Scientist: The target is the putative HTH-type transcriptional regulator YtcD.

Its sequence is: MDMPTPPDAASADCRGVSEILNRVGDKWTMQVVVALRDRPRRFNELKRQVAGISQQMLTRTLKTLERDGMVERTVCATTPPQVEYALSELGHSLSEPVRQLAQWAVTHLATIHDNRLRYDTNR

The starting minibinder is: GLAEERRRLVRELRAFDARHDAKDDEANEIRREIRRLERQGPAAAEAVRRLERRLIAVQLIMIVLVIALLALHILIEQADRRLARQRRRNQ

This is the structural model for those sequences.
């Protein structure tokens, strides 16, 4: 007689992993994160930087990132007040590996292509 | 030339963008089904676990598509810089 197995770490890992992958797999989230990599930006700067993003989508994306602690929203005491968005330390830890992998692919495209031609020619 | 290569890269960007949106729709459908089954209580627990594993697989595909989109944006930016240099030389 088999007793039900209590929930294990693998089951909890699946739910938790899925929630994290939801951010990395979201095109608007990652484009906004990458756009903030080098400096803080105001909303309209981000909208111009992230090609094709709507105002509604950018607002939603920034709120999600703020809730996750990946983006920090600062209200500058100017007249009128100005809002800036910046990556937190957590946001930087996400943006860097993803950007580096995309850059790796771009940087080595020609080398990999030449290697494939040599392999295919020798078969 | 350079202008045709940029147009080709933009076409590829749009194709990967559409694939990402299709996978996002698939992920959202899986999420809706998980919520439906969870309302049925513990009898559906195995079906939920199976769908959670499916959702992770779809999300991994979506991550690959995001990386491809970022790489294509880099390539388009490079093409734009090369076109700007070409215009300056042709003046």
């Amino acid at each position: 007689m088999d007793m039900p197995t209590p929930p294990d770490a693998a089951s909890a890992d699946c739910r938790g992993v899925s929630e994290i992958l939801n951010r990395v797999g979201d095109k608007w989230t990652m484009q906004v994160v990458v756009a903030l990599r080098d400096r803080p930006r105001r909303f309209n700067e981000l909208k111009r930087q992230v090609a094709g993003i709507s105002q509604q989508m950018l607002t939603r994306t920034l709120k999600t990132l703020e809730r996750d602690g990946m983006v920090e929203r600062t209200v500058c005491a100017t007249t009128p007040p100005q809002v800036e968005y910046a990556l937190s330390e957590l946001g930087h830890s996400l943006s860097e590996p993803v950007r580096q992998l995309a850059q790796w692919a771009v940087t080595h495209l020609a080398t990999i292509h030449d290697n494939r031609l040599r392999y295919d020619t020798n078969r | 030339g350079l202008a045709e290569e940029r147009r080709r890269l933009v076409r590829e960007l749009r194709a990967f963008d559409a694939r990402h949106d299709a996978k996002d729709d698939e992920a959202n459908e899986i999420r809706r089904e998980i919520r439906r089954l969870e309302r049925q209580g513990p009898a559906a627990a195995e079906a939920v676990r199976r769908l959670e594993r499916r959702l992770i697989a779809v999300q991994l595909i979506m991550i690959v598509l995001v990386i491809a989109l970022l790489a294509l944006h880099i390539l388009i930016e490079q093409a734009d810089r090369r076109l700007a240099r070409q215009r300056r030389r042709n003046q």

All structures and outcomes here are computed predictions, untested by experiment.

The first variant makes the binder edits R8G and E52Q. R8, in helix 1, has no lasting target contact, while E52, in helix 2, forms a salt bridge with target R15. Is binding tightened or loosened?

Colleague: Seemingly neither, in the prediction, so the starting sequence remains the working design. G8 makes no steady contact, and Q52 only grazes target S11, C14 and R15. That salt bridge appears dispensable.

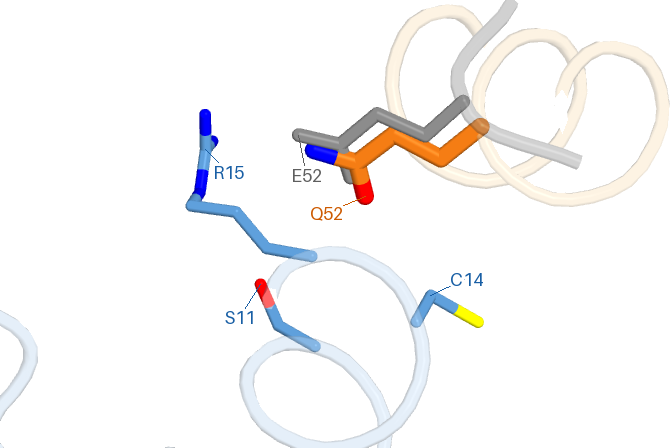
E52Q beside target S11, C14 and R15, with the old side chain gray, the new one orange and target residues blue. Here and below, any dashes link polar atoms that lie close in one sampled model; the text follows the consensus of the predictions, so the two can differ.

Scientist: In helix 2, L60 rests on target L21, M62 on target G25, and V66 on target G25, K27 and M30. How would L60V, M62L and V66Y change the interaction?

Colleague: They would greatly weaken it, as modelled. The binder can't be placed reliably, so the new contacts are unknown. Tyrosine may be too bulky at 66, but that edit isn't isolated.

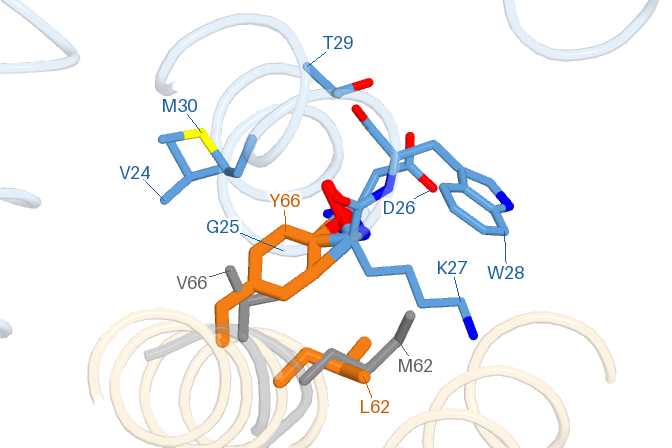
V66Y and M62L with the target stretch from V24 to M30.

Scientist: Binder A27 has no steady contact, I67 touches target L101 and A102, and A71 touches target A102. Do A27K, I67F and A71V improve recognition?

Colleague: Yes, predicted recognition improves, and all three enter the working design. Binder K27 hydrogen-bonds to target N22, displacing binder R31 from that role. F67 adds target A105 to the old contacts, and V71 adds target V106. The larger nonpolar side chains probably cover this hydrophobic helix better, though no single edit can take the credit.

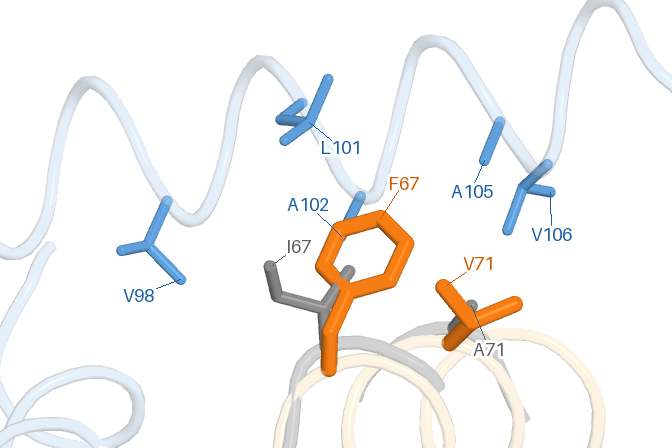
I67F and A71V with target V98, L101, A102, A105 and V106.

Scientist: Binder F67 now lies against target L101, A102 and A105. With F67Y, is binding tightened or loosened?

Colleague: Loosened, by the look of the prediction. Y67 trades target A105 for V98, and binder I74 and L75 lose contact with target A102 and V106, respectively. The added hydroxyl probably suits this nonpolar patch poorly.

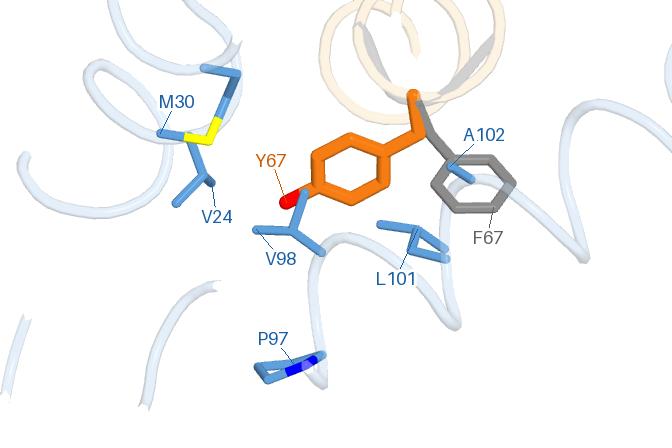
F67Y near target V98, L101 and A102, with the old binder overlaid on the new pose.

Scientist: Binder Q59 hydrogen-bonds to the side chain and backbone of target S18 and leans on target L21. How would Q59Y, with F67W at the target's L101 patch, change the interaction?

Colleague: It would be far weaker, the prediction says, with no dependable arrangement of the complex. Tyrosine likely can't reproduce the amide's hydrogen bonds, and tryptophan may crowd its site.

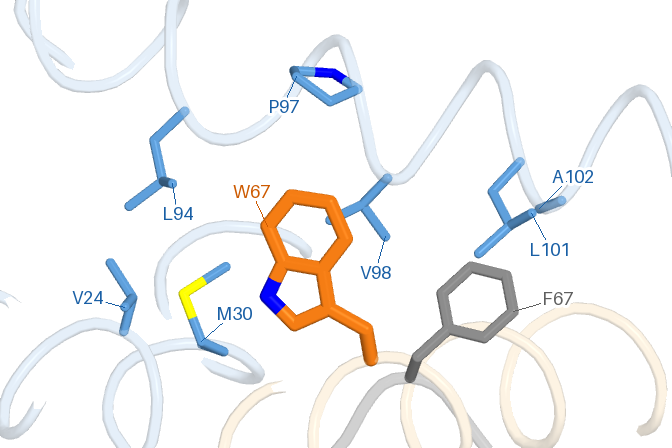
F67W among target V24, M30, V98, L101 and A102.

Scientist: E38, in the binder's helix 1, forms a salt bridge with target R15. Does E38D improve recognition?

Colleague: No; predicted recognition is about the same, and E38 stays. D38 keeps the bridge, and binder I56 gains contact with target C14. Either acid apparently reaches the flexible arginine.

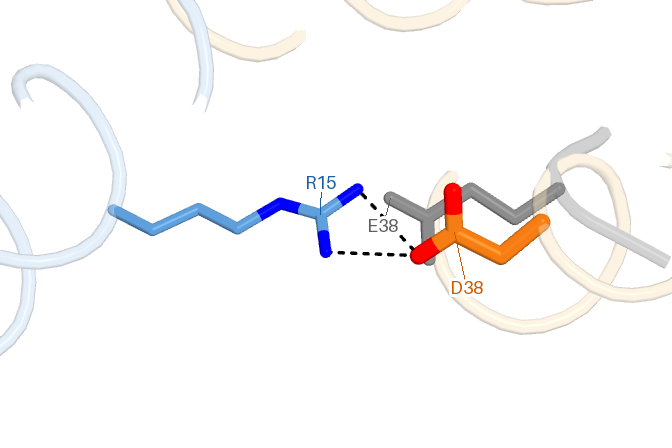
E38D beside target R15.

Scientist: Binder D21 makes a salt bridge with target K27. With D21W, is binding tightened or loosened?

Colleague: Loosened, as computed. W21 finds no steady partner, so the edit seems to give up a charge pair for nothing.

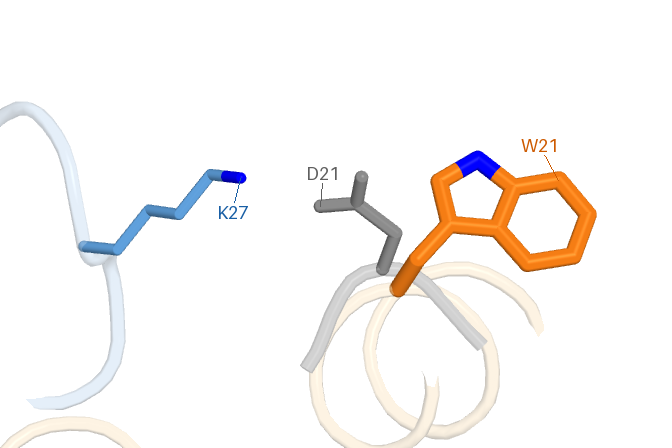
D21W with target K27.

Scientist: Binder H20 hydrogen-bonds to the backbone of target G25 and lies against target D26 and K27, while F67 covers target L101, A102 and A105. How would H20Q and F67V change the interaction?

Colleague: They are expected to weaken it. Q20 keeps the hydrogen bond but loses target D26, and V67 falls short of target A105. Binder V66 and I74 also lose target D26 and A102, respectively. Removing either ring could leave a looser fit.

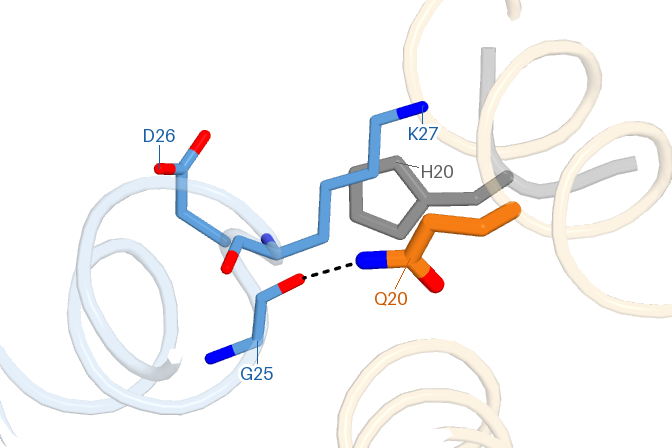
H20Q beside target G25, D26 and K27.

Scientist: Binder R31 now only brushes target N22, H73 brushes target Q31, and F67 occupies its nonpolar patch. Do R31F, F67W and H73E improve recognition?

Colleague: No, modelled recognition worsens. F31 has no lasting contact, and E73 hydrogen-bonds to target Q31. W67 moves to target M30, P97 and V98 and bonds to the backbone of target V24. Meanwhile, binder H20 loses its hydrogen bond, D21 its salt bridge and M62 its contact with target G25. Accommodating tryptophan may pull those residues out of position.

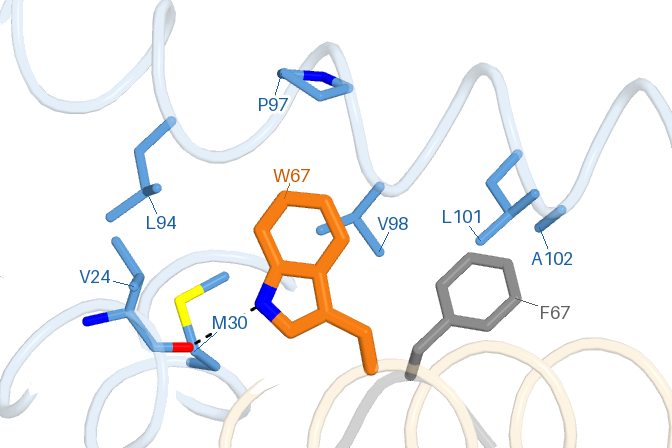
F67W with target V24, M30, P97 and V98.

Scientist: L70, in the binder's helix 2, sits against target Q31. With L70E, is binding tightened or loosened?

Colleague: Greatly loosened, in the prediction. E70 forms a salt bridge with target R99 and touches target A102, but binder V66 loses target D26 and binder L69 loses target K27. The new bridge probably can't repay the cost of putting a charge in largely nonpolar surroundings.

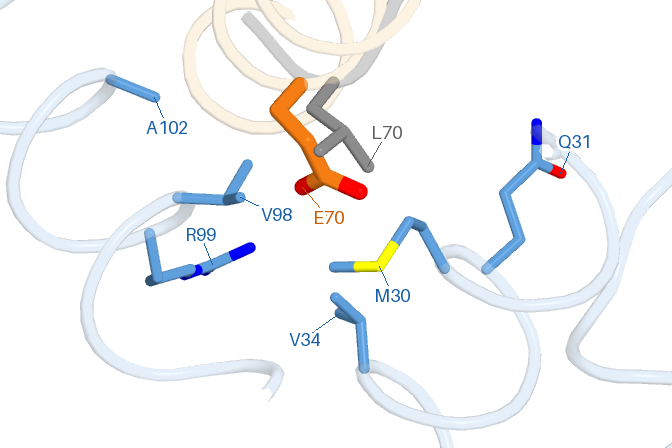
L70E with target Q31, V34, V98, R99 and A102.

Scientist: Binder I56 touches target L21, L70 touches target Q31, and V71 touches target A102 and V106. How would I56V, L70A and V71I change the interaction?

Colleague: They would weaken it, as modelled. V56 meets target V17, A70 skims target M30, V34 and V98, and I71 meets target L101 and A102. Binder F67 shifts and H73 gains a hydrogen bond to target Q31, but H20 loses its bond to target G25. The reshaped helix face may seat differently.

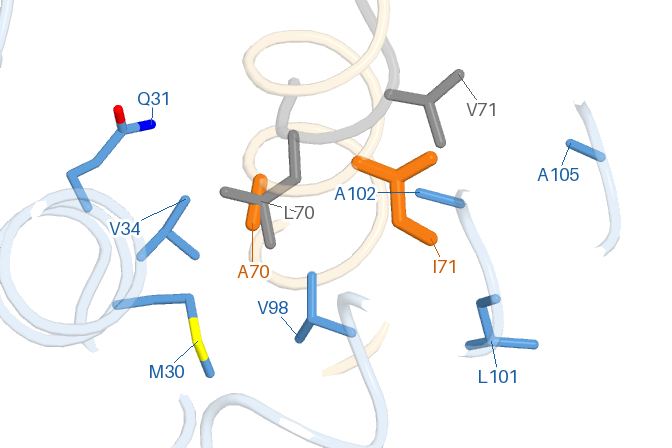
V71I and L70A with target M30, V34, V98, L101 and A102.

Scientist: Binder D21 pairs with target K27, L60 rests on target L21, and Q78 grazes target Q103 and V106. Do D21Y, L60W and Q78Y improve recognition?

Colleague: No, predicted recognition worsens. W60 still meets target L21 and Y78 settles on target V106, but Y21 has no steady partner, and binder F67 slips off target A102 and A105. As with D21W, the lost salt bridge probably contributes.

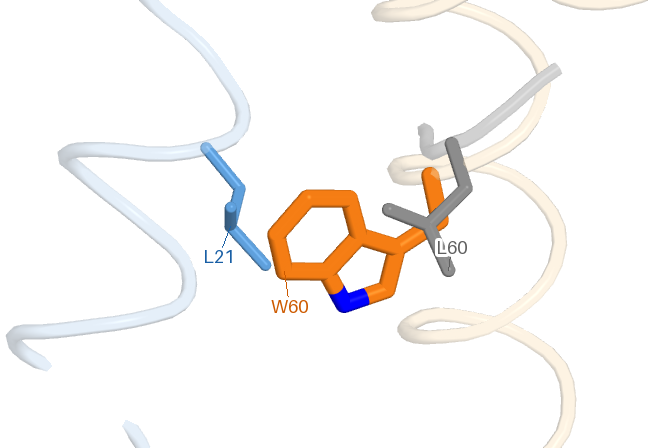
L60W beside target L21.

Scientist: Q59G removes the binder side chain that bonds to target S18 and leans on target L21. Is binding tightened or loosened?

Colleague: Loosened, by the look of the model. G59 hardly reaches target L21, and the hydrogen bonds are gone, although binder I56 gains target C14. Losing those bonds likely matters, and glycine may also destabilize the helix.

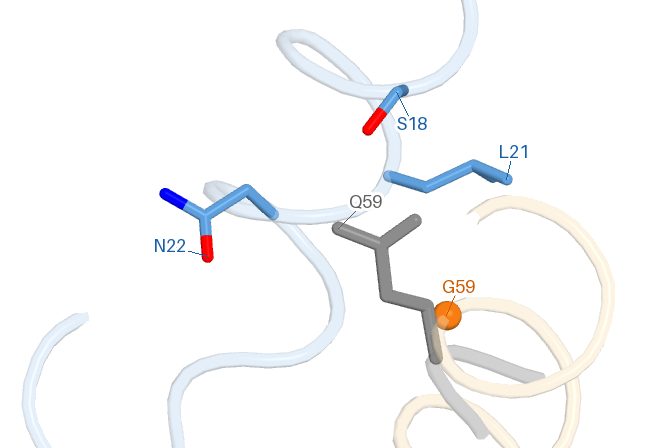
Q59G with target S18, L21 and N22.

Scientist: Binder E38 pairs with target R15, V66 nestles against target G25, D26, K27 and M30, and H73 grazes target Q31. How would E38P, V66I and H73M change the interaction?

Colleague: They are predicted to weaken it severely, leaving no trustworthy contacts to read. Proline could disrupt helix 1, and even isoleucine may be too large at 66.

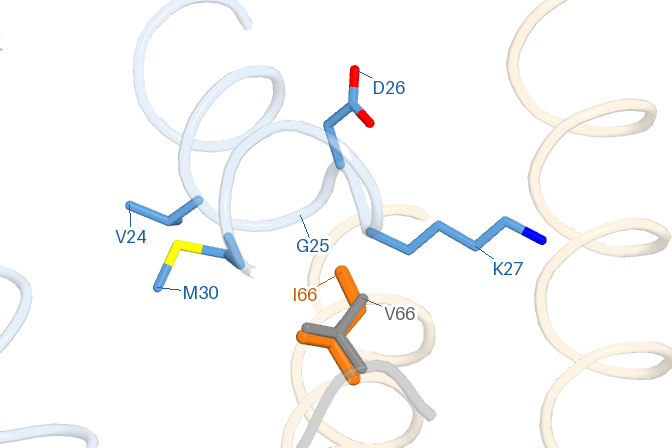
V66I with target V24, G25, D26, K27 and M30.

Scientist: Take binder Q59, bonded to target S18, and V66, beside target G25 and D26. Do Q59F and V66D improve recognition?

Colleague: No, computed recognition worsens sharply, and the binder's position is uncertain. Phenylalanine can't make glutamine's hydrogen bonds, and aspartate might be buried near the like-charged target D26. Either could be responsible.

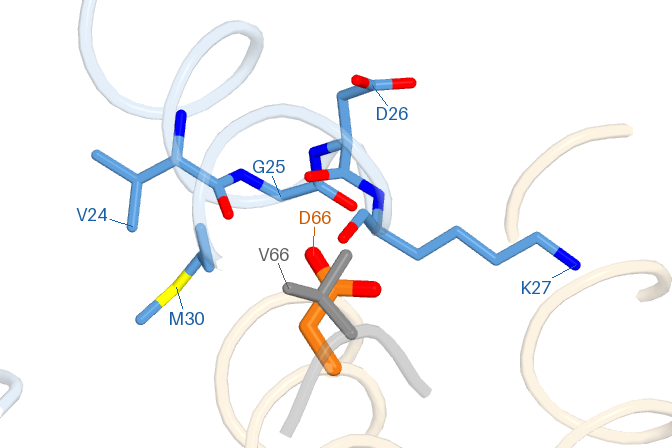
V66D with target V24, G25, D26, K27 and M30.

Scientist: Binder H20 and V66 both contact the target from G25 to K27, and I63 lies on target L21 and V24. With H20V, I63F and V66I, is binding tightened or loosened?

Colleague: Much loosened, in the prediction, and no convincing complex emerges. Valine can't supply histidine's hydrogen bond, and extra bulk at 63 and 66 may hold the surfaces apart.

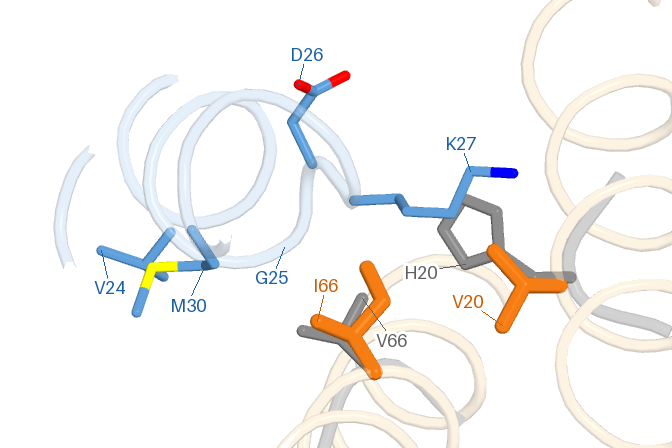
V66I and H20V with target V24, G25, D26, K27 and M30.

Scientist: How would I63V, at that same binder contact with target L21 and V24, change the interaction?

Colleague: It would strengthen it, as modelled, and V63 joins the working design. It keeps target V24 and gives up target L21, while binder I56 gains target V17. A smaller side chain may let the helix settle more comfortably, though the contacts alone don't establish why.

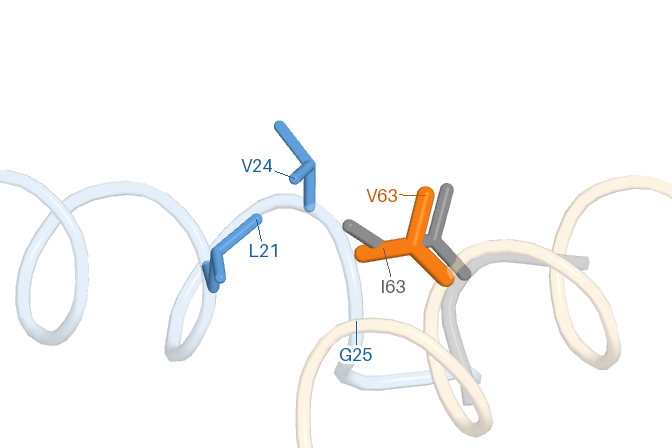
I63V beside target L21, V24 and G25.

Scientist: Binder L70 now only skims target M30, Q31, V34 and V98. Does L70W improve recognition?

Colleague: No, predicted recognition worsens greatly. Yet W70 presses against target M30, V34, V98 and R99, and binder V71 gains target V106. These contacts don't explain the result; perhaps the large ring strains the fit.

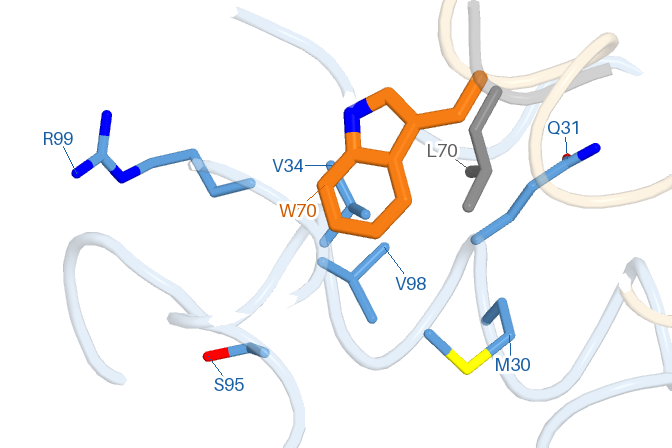
L70W with target M30, Q31, V34, V98 and R99.

Scientist: Binder E52 currently hydrogen-bonds to target S11 and pairs with target R15, while H73 brushes target Q31. With E52L and H73L, is binding tightened or loosened?

Colleague: Tightened, by the look of the prediction, and both edits are kept. L52 lies against target S11, C14 and R15, and L73 against target Q31. Binder I56 gains target C14 while leaving target S18 and L21. Leucine favors helices and can cover the carbon-rich parts of polar residues, which may help at either site. The earlier E52Q variant also suggests the charge isn't needed.

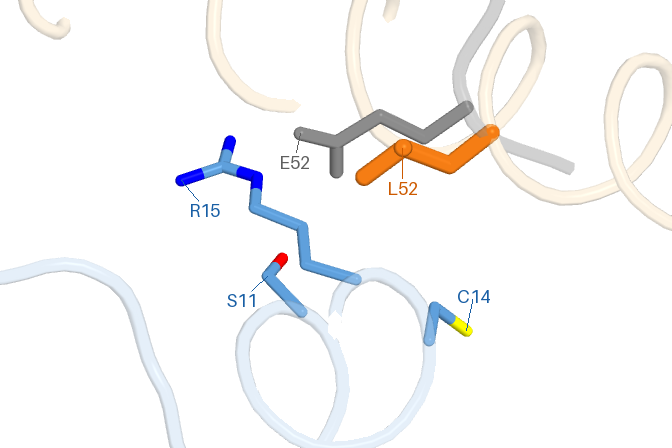
E52L beside target S11, C14 and R15.

Scientist: Which design comes out best overall?

Colleague: The one carrying A27K, E52L, I63V, I67F, A71V and H73L. It is predicted to bind far better than the start, with a confidently modelled interface.

Its sequence is: GLAEERRRLVRELRAFDARHDAKDDEKNEIRREIRRLERQGPAAAEAVRRLLRRLIAVQLIMVVLVFALLVLLILIEQADRRLARQRRRNQ

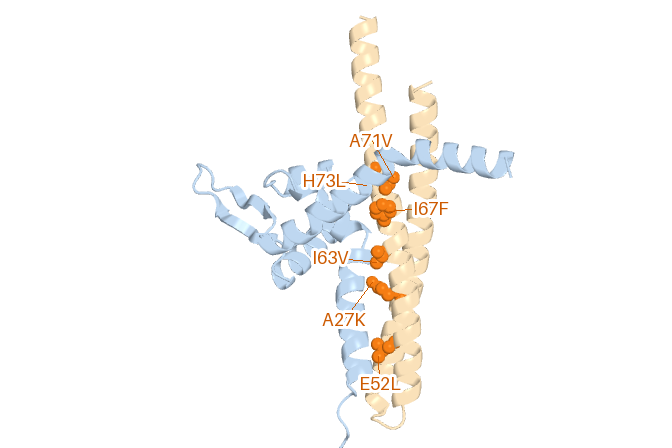
The whole final complex, with the target pale blue, the binder pale orange and side chains that differ from the start as orange spheres.

Scientist: So what does this target want from a binder?

Colleague: The predictions favor a mostly nonpolar face on helix 2, with carefully sized side chains. Compact valines at 63 and 66 sit against the target's V24 to M30 stretch. Phenylalanine at 67, with V71, I74 and L75, covers the target's L101 to V106 patch. Leucines at 52 and 73 are favored as a pair, and leucine fares best of the residues tried at 70.

Around that face, they favor specific polar partners: glutamine at 59 for target S18, and aspartate at 21 for target K27, which binder D17 also engages. Binder H20 bonds to the backbone of target G25, binder K27 bonds to target N22, and either acid at 38 serves target R15.

They disfavor glutamate or tryptophan at 70, tyrosine at 67, and removing the polar contacts at 21 or 59. Every variant that replaces V66 or puts tryptophan at 67 also fares worse, though always alongside other edits. Above all, they caution against adding bulk just to gain contacts.